# Designing a nanobody against a bacterial RES domain-containing protein

Target sequence: MDITAYRLVPRKHADTAFTGTGARLYGGRWNSPGTAVVYTSESLALCCLEIFVHLPSYKLLQGYVYIKVHFDSALVLEAELPDGWNARPISGSSQAIGNRWVSDGRFPVLKVPSVIIPEGVNYLLNVAHPDVHHIKQEPAADMTFDPRLQKG

Starting nanobody, numbered sequentially along the chain: QVQLVESGGGLVQAGGSLRLSCAASGYTLSDYNMGWFRQAPGKEREGVAAMNSAGSYTLYADSVKGRFTISRDKGKNTVYLQMDSLKPEDTATYYCAASNSEREGFYFTQWGQGTQVTVSS

Predicted structure:
Amino acid sequence: MDITAYRLVPRKHADTAFTGTGARLYGGRWNSPGTAVVYTSESLALCCLEIFVHLPSYKLLQGYVYIKVHFDSALVLEAELPDGWNARPISGSSQAIGNRWVSDGRFPVLKVPSVIIPEGVNYLLNVAHPDVHHIKQEPAADMTFDPRLQKG
Amino acid sequence: QVQLVESGGGLVQAGGSLRLSCAASGYTLSDYNMGWFRQAPGKEREGVAAMNSAGSYTLYADSVKGRFTISRDKGKNTVYLQMDSLKPEDTATYYCAASNSEREGFYFTQWGQGTQVTVSS
């Protein structure tokens, strides 16, 4: 089965969107610092929500571009959720899951829930995995928003 | 919405020290990765120091390692940059910034107005 996922980044970072540099430097919900992974979402709408909760204004999404990726579902490991996976601040338990997935090296993609919309799905990409070449990227594209989404 | 306000900048002699403060209002700092950036005239803004939302990990630019220390006080909702052994090349406007701790740790999305640091030789 073919899966489509979305990566949303500031326009100036489009060329490095799939290096995993940010997650390697700072960590994320599912990886500690030192692990190069890329975070994507199952839909562009979820990408927007995941980013918007940390933006001072919805209008700042106008400076972002998105990149679609495609991969076979056979490449995907579904995460087993530890206690505290949705903790604030981020706990080591969810980061350990992503760290182990990378070190095991069995699957290039990890499926995890969204903390923002728990019924939603995010996909982590292990950029160092040899099978990452089976993940097809489309060119970056501009976002278009309905003007009624402007809220001050 | 998080508002970030830097303070503590000024003029200092080479070899001296300054401590910058970044007061946050709105939301709790533990929801964000925090960073310090600087921009000298005619140069691009560059990262100086960063701390993850848990406070368990810090990063520094090579040019400031061993001289600068990022820290925070959760009770005061404030992030600090202790700058020791200052050099003229540290002269810049310094910005505090916050990023999404969940996924986009590199993309700092909220910025202060900046505070000027000038290091005289």

All structures and binding outcomes here were computed, and none was measured.

## CDR3 and CDR2

The first design put aspartate in place of Glu102, histidine in place of Phe106 and proline in place of Tyr107, all in CDR3. On the target, the glutamate had formed a salt bridge and a backbone hydrogen bond with Arg29, the phenylalanine had touched His13 and Gly22, and the tyrosine had hydrogen-bonded to Arg7 while lying against Val9, Pro10 and His13. In this variant, the predicted interaction was weakened, and the starting nanobody remained the parent, the base for further mutations. No reliable binding geometry emerged, and no single mutation could be blamed.

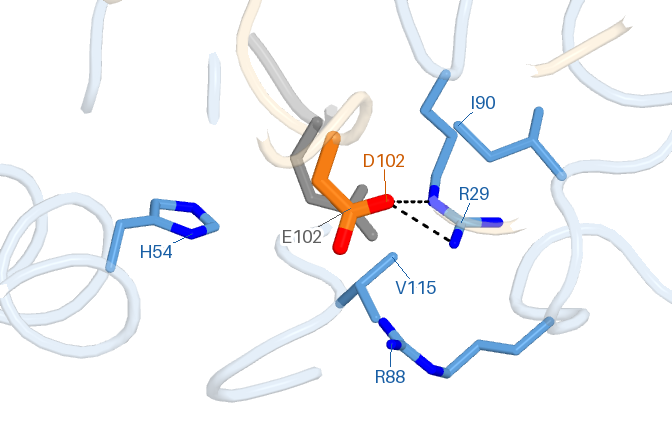
Aspartate (orange) in place of Glu102 (gray), with target residues including Arg29, His54 and Arg88 in blue. In every panel, a dashed line is a polar contact in that particular model; some don't hold up in repeat predictions, and the text doesn't count them.

Next came arginine in place of Tyr57, a CDR2 residue resting on the target's Pro33. Predicted binding increased, and this design became the parent. Arginine rested on the same proline, so the contacts did not explain the gain.

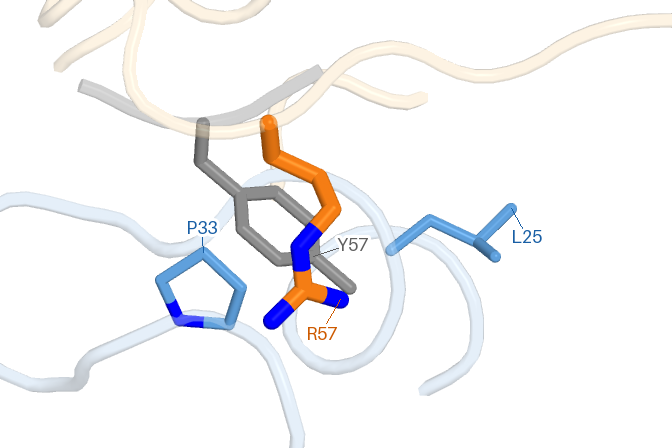
Arginine in place of Tyr57, beside target Leu25 and Pro33.

## Around the target's Tyr39 and Glu50

One design combined alanine in place of Ser30 in CDR1 with lysine in place of Ser101 and proline in place of Arg103 in CDR3. Ser30 had touched target Pro89, Ser101 had grazed the target around Arg29 and His54, and Arg103 had lain against target Tyr39 and Glu50 with a hydrogen bond to Ser41. The variant was dropped, being predicted to bind far worse. Its placement was uncertain. Proline may have distorted the loop, but its effect was not isolated.

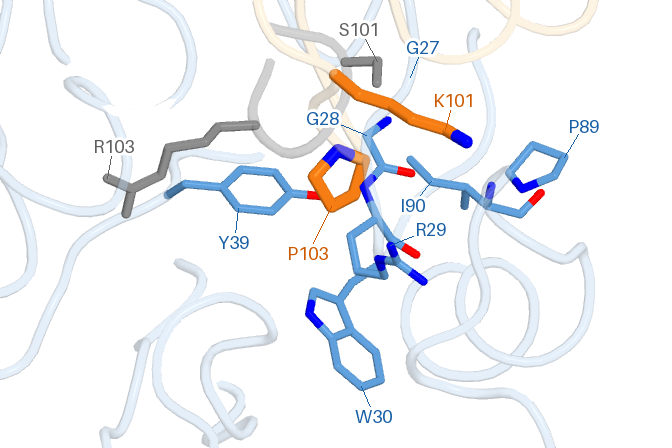
Proline in place of Arg103 and lysine in place of Ser101, laid onto the parent's pose near target Arg29, Trp30 and Tyr39.

Another put glycine in place of Asn100, asparagine in place of Ser101 and leucine in place of Arg103. Asn100 had hydrogen-bonded to the target's His54 and Glu50 backbone. The consequence was improved binding in the model, and all three mutations were carried forward. Gly100 made no lasting contact, but Asn101 took over both hydrogen bonds. Leu103 lay against target Tyr39, Thr40 and Glu50, its backbone bonding to Arg7. The binder's Glu102 rearranged its contacts, and it and Glu104 lost their salt bridges to target Arg29 and Arg7. Those bridges thus seemed dispensable, though the credit belonged to the mutations as a set.

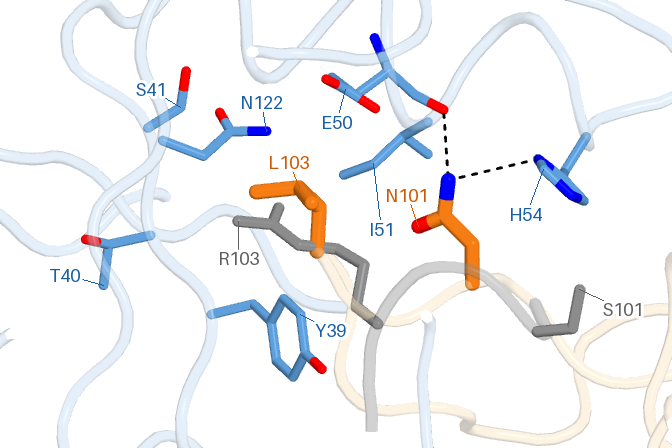
Leucine in place of Arg103 and asparagine in place of Ser101, with the old binder laid onto the new pose near target Tyr39, Glu50 and His54.

## CDR1 and the far end of CDR3

Tryptophan was put in place of Asp31, which had formed a salt bridge with target Arg88. The modelled interaction was weakened, and the parent stayed. Tryptophan leaned on Arg88, and Leu103 gained a contact with target Asn122, but this packing apparently did not make up for the charge pair.

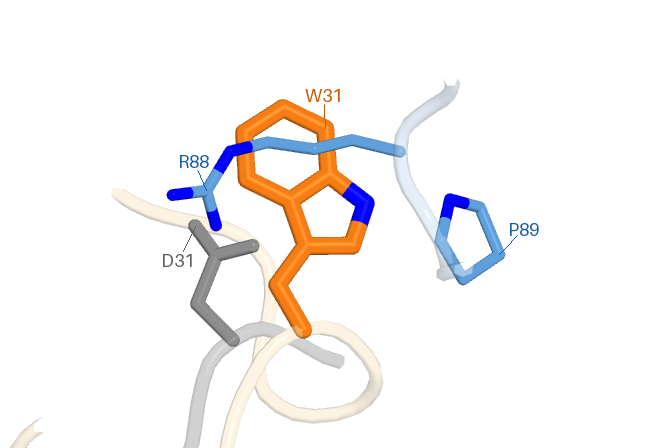
Tryptophan in place of Asp31, beside target Arg88 and Pro89.

The next design had asparagine in place of Asp31, glutamine in place of Tyr32 and methionine in place of Tyr107. On the target, the aspartate had paired with Arg88, the first tyrosine had touched His54, and the second had covered Val9, Pro10 and His13 while hydrogen-bonding to Thr16. Predicted binding decreased sharply, and the mutations were discarded. No trustworthy complex was obtained, and losing the charge or either ring could have been responsible.

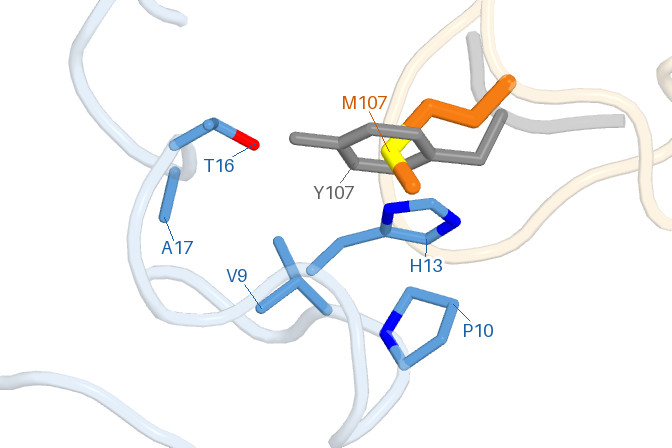
Methionine in place of Tyr107, laid onto the parent's pose near target Val9, Pro10, His13 and Thr16.

Isoleucine in place of Tyr107 changed only the residue on that last patch. This variant was dropped, with far worse computed binding and no dependable pose. A short, branched side chain probably could neither cover the patch like a ring nor supply the hydrogen bond.

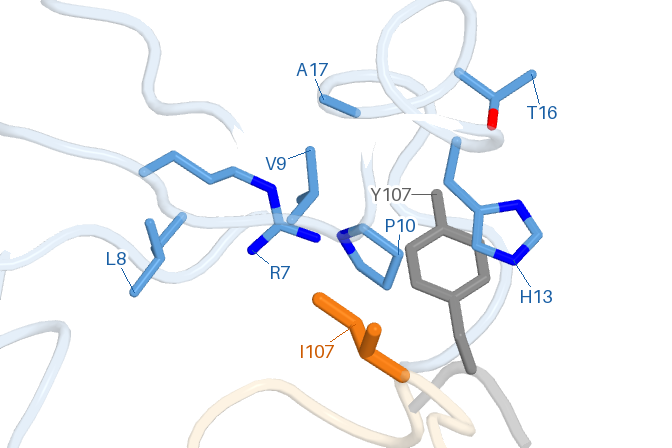
Isoleucine in place of Tyr107, near target Val9, Pro10, His13 and Thr16.

Aspartate in place of Thr109 altered a CDR3 residue that had only brushed target Pro10, Leu55 and Tyr64. As a result, predicted binding worsened greatly, and threonine stayed. The binder could not be placed reliably, perhaps because a charge was costly beside these largely nonpolar residues.

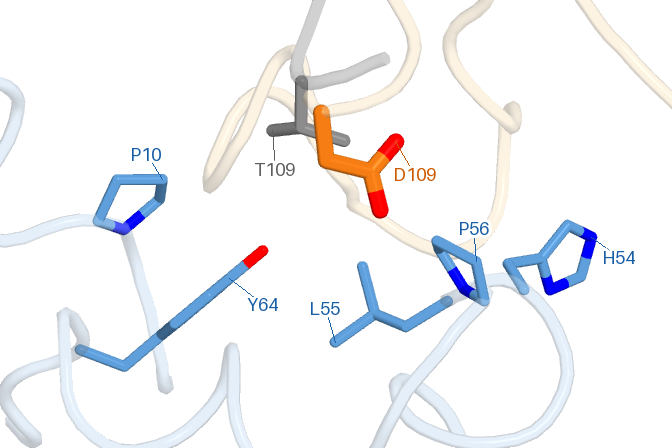
Aspartate in place of Thr109, laid onto the parent's pose near target Pro10, Leu55 and Tyr64.

## Around the target's Leu25, Tyr26 and Pro33

Tyrosine in place of Arg57 restored the original residue against target Pro33. The predicted interaction was weakened, so arginine was retained. Tyrosine touched target Leu25 as well as Pro33, while the binder's Tyr107 lost its hydrogen bond to target Thr16. Arginine had now been favored in two backgrounds, without an evident local reason.

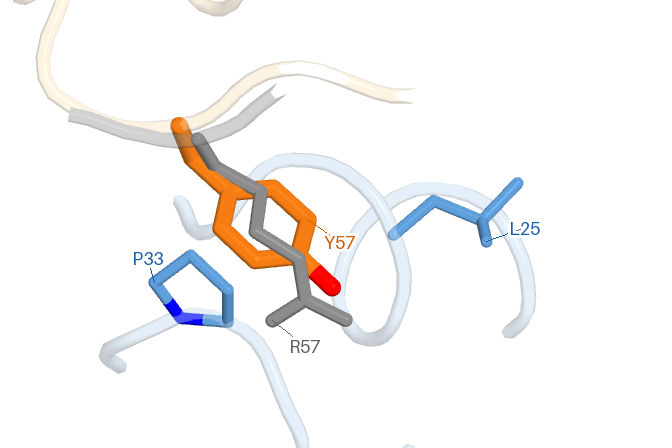
Tyrosine in place of Arg57, beside target Leu25 and Pro33.

Tryptophan in place of Asn52 in CDR2 came together with leucine in place of both Gly105 and Phe106 in CDR3. On the target, the asparagine had touched Tyr26 and bonded to its backbone, the glycine had skimmed Arg7 and Gly22, and the phenylalanine had covered Gly22, Ala23, Tyr26 and Gly27. Computed binding decreased steeply, and the parent stood. No clear pose was found. Crowding at the two smaller positions and loss of the ring were both plausible causes.

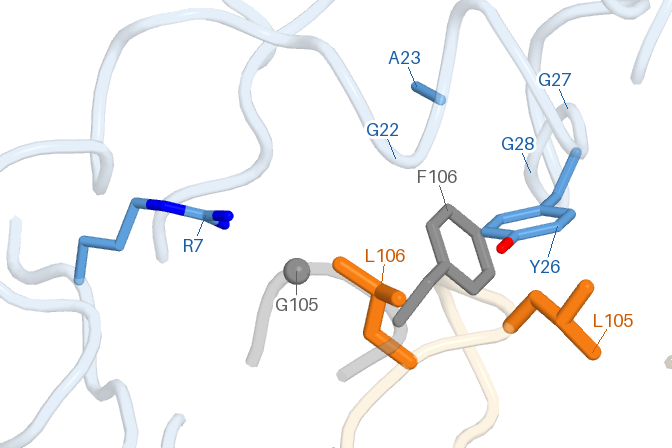
Leucine in place of both Gly105 and Phe106, near target Arg7, Gly22 and Tyr26.

Alanine in place of Leu59 shortened a CDR2 side chain lying against target Leu25 and Tyr26. The variant was set aside, as it was expected to bind far worse. Its position was unresolved, and a methyl group was probably too small to maintain this hydrophobic contact.

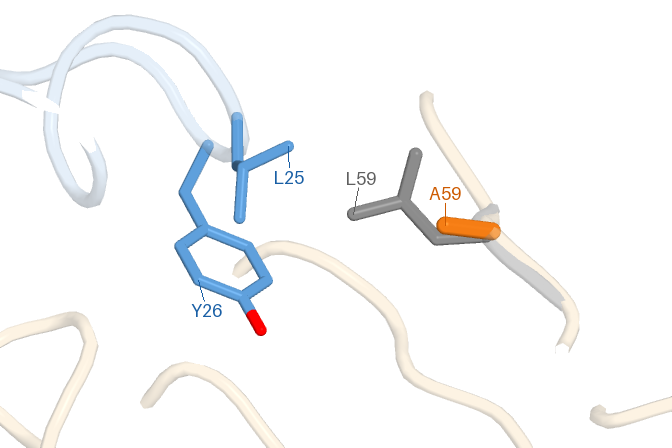
Alanine in place of Leu59, laid onto the parent's pose beside target Leu25 and Tyr26.

## CDR1 against the target's His54 and Pro89

Isoleucine was put in place of Tyr32, which had rested on target His54. The outcome was much worse predicted binding, and tyrosine stayed. No convincing complex emerged, suggesting that the ring mattered.

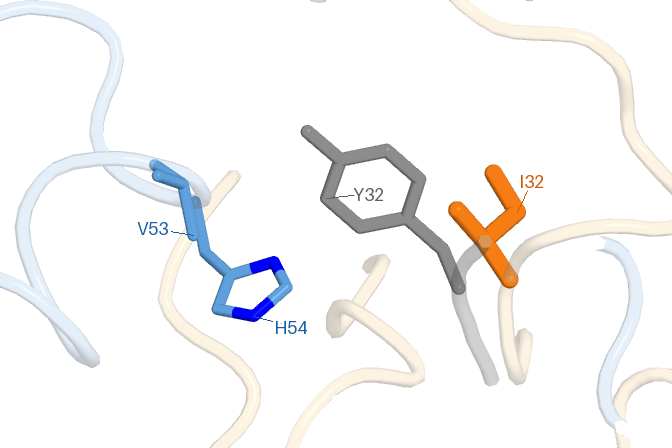
Isoleucine in place of Tyr32, beside target Val53 and His54.

Leucine in place of Ser30 enlarged a residue that only just reached target Pro89 in the parent. The computed interaction was weakened, and serine was retained. Leucine did settle against the proline, so the contacts left the loss unexplained.

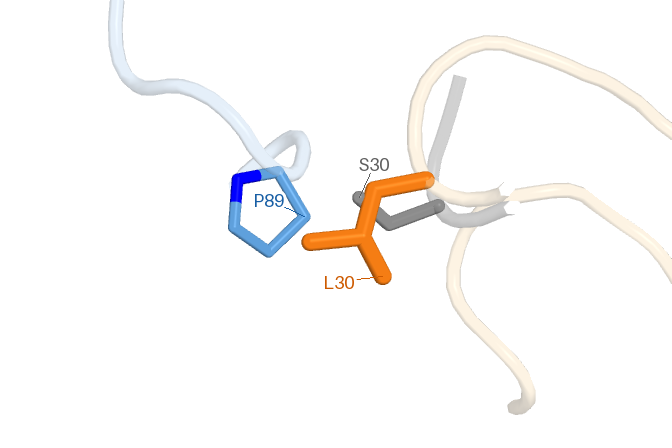
Leucine in place of Ser30, beside target Pro89.

Leucine in place of Tyr32 again changed the partner of target His54. Predicted binding decreased greatly, and the parent was unchanged. Leucine still touched the histidine, but the binder's Gln110 lost contact with target Pro56. Together with the isoleucine result, this suggested that an aliphatic chain could not substitute for tyrosine's flat, polar-tipped ring.

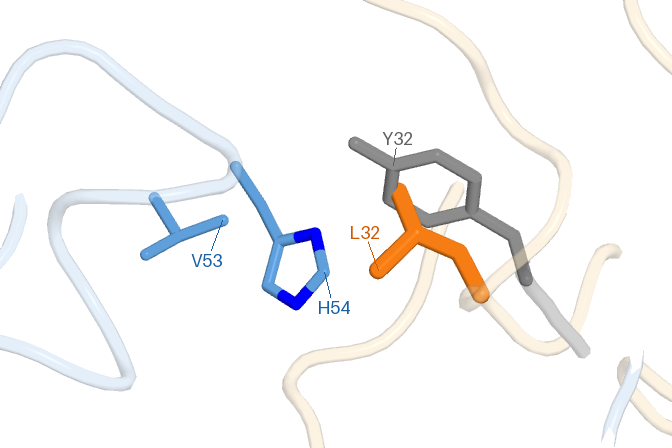
Leucine in place of Tyr32, beside target Val53 and His54.

## The middle of CDR3

Tyrosine was put in place of Leu103, which had touched target Tyr39, Thr40 and Glu50 and bonded through its backbone to Arg7. This variant was kept, being predicted to bind better. Tyrosine gave up the Thr40 and Arg7 contacts, retained Tyr39 and Glu50, and both touched and hydrogen-bonded to target Asn122. Its longer reach and hydroxyl probably suited this partly polar site.

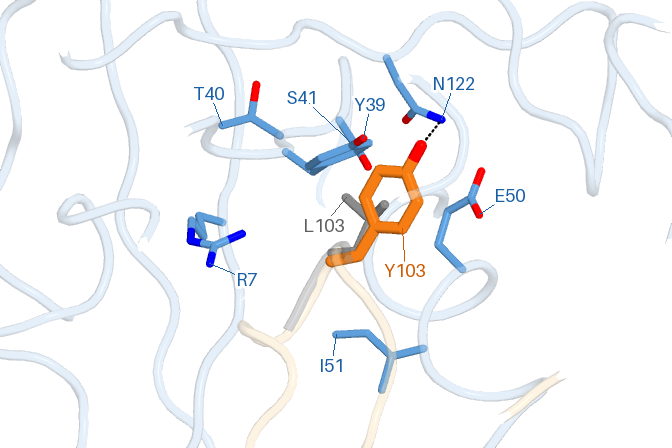
Tyrosine in place of Leu103, near target Tyr39, Glu50 and Asn122.

## The whole interface

That design was the best overall, with a confidently modelled interface and far better predicted binding than the start. It carried Arg57, Gly100, Asn101 and Tyr103.

Final sequence: QVQLVESGGGLVQAGGSLRLSCAASGYTLSDYNMGWFRQAPGKEREGVAAMNSAGSRTLYADSVKGRFTISRDKGKNTVYLQMDSLKPEDTATYYCAASGNEYEGFYFTQWGQGTQVTVSS

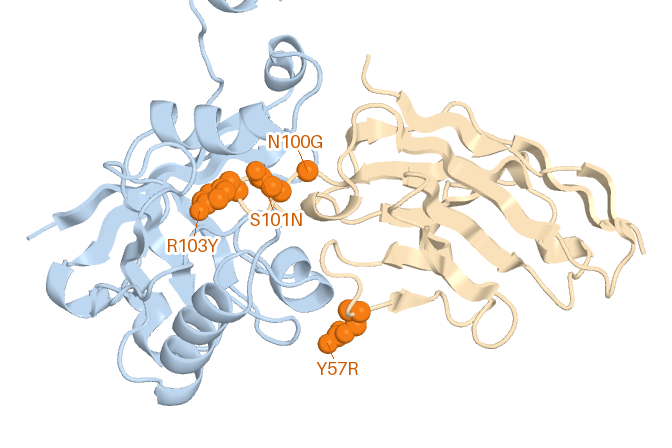
The final complex, with the target pale blue, the binder pale orange and the side chains that differ from the start as orange spheres.

The predictions favored tyrosines at three binder positions: 32 against target His54, 103 beside target Tyr39, Glu50 and Asn122, and 107 over target Pro10 and His13, bonded to Thr16. They also favored aspartate at 31 opposite target Arg88, leucine at 59 on target Leu25 and Tyr26, and arginine over tyrosine at 57. Support for the binder's Gly100, Asn101, Asn52, Glu102 and Phe106 came only from combined mutations, and was less certain.

The predictions disfavored aliphatic replacements at binder positions 32 and 107, trimming 59, a negative charge at 109, and bulky hydrophobic residues at 30 and 31, even where these added packing.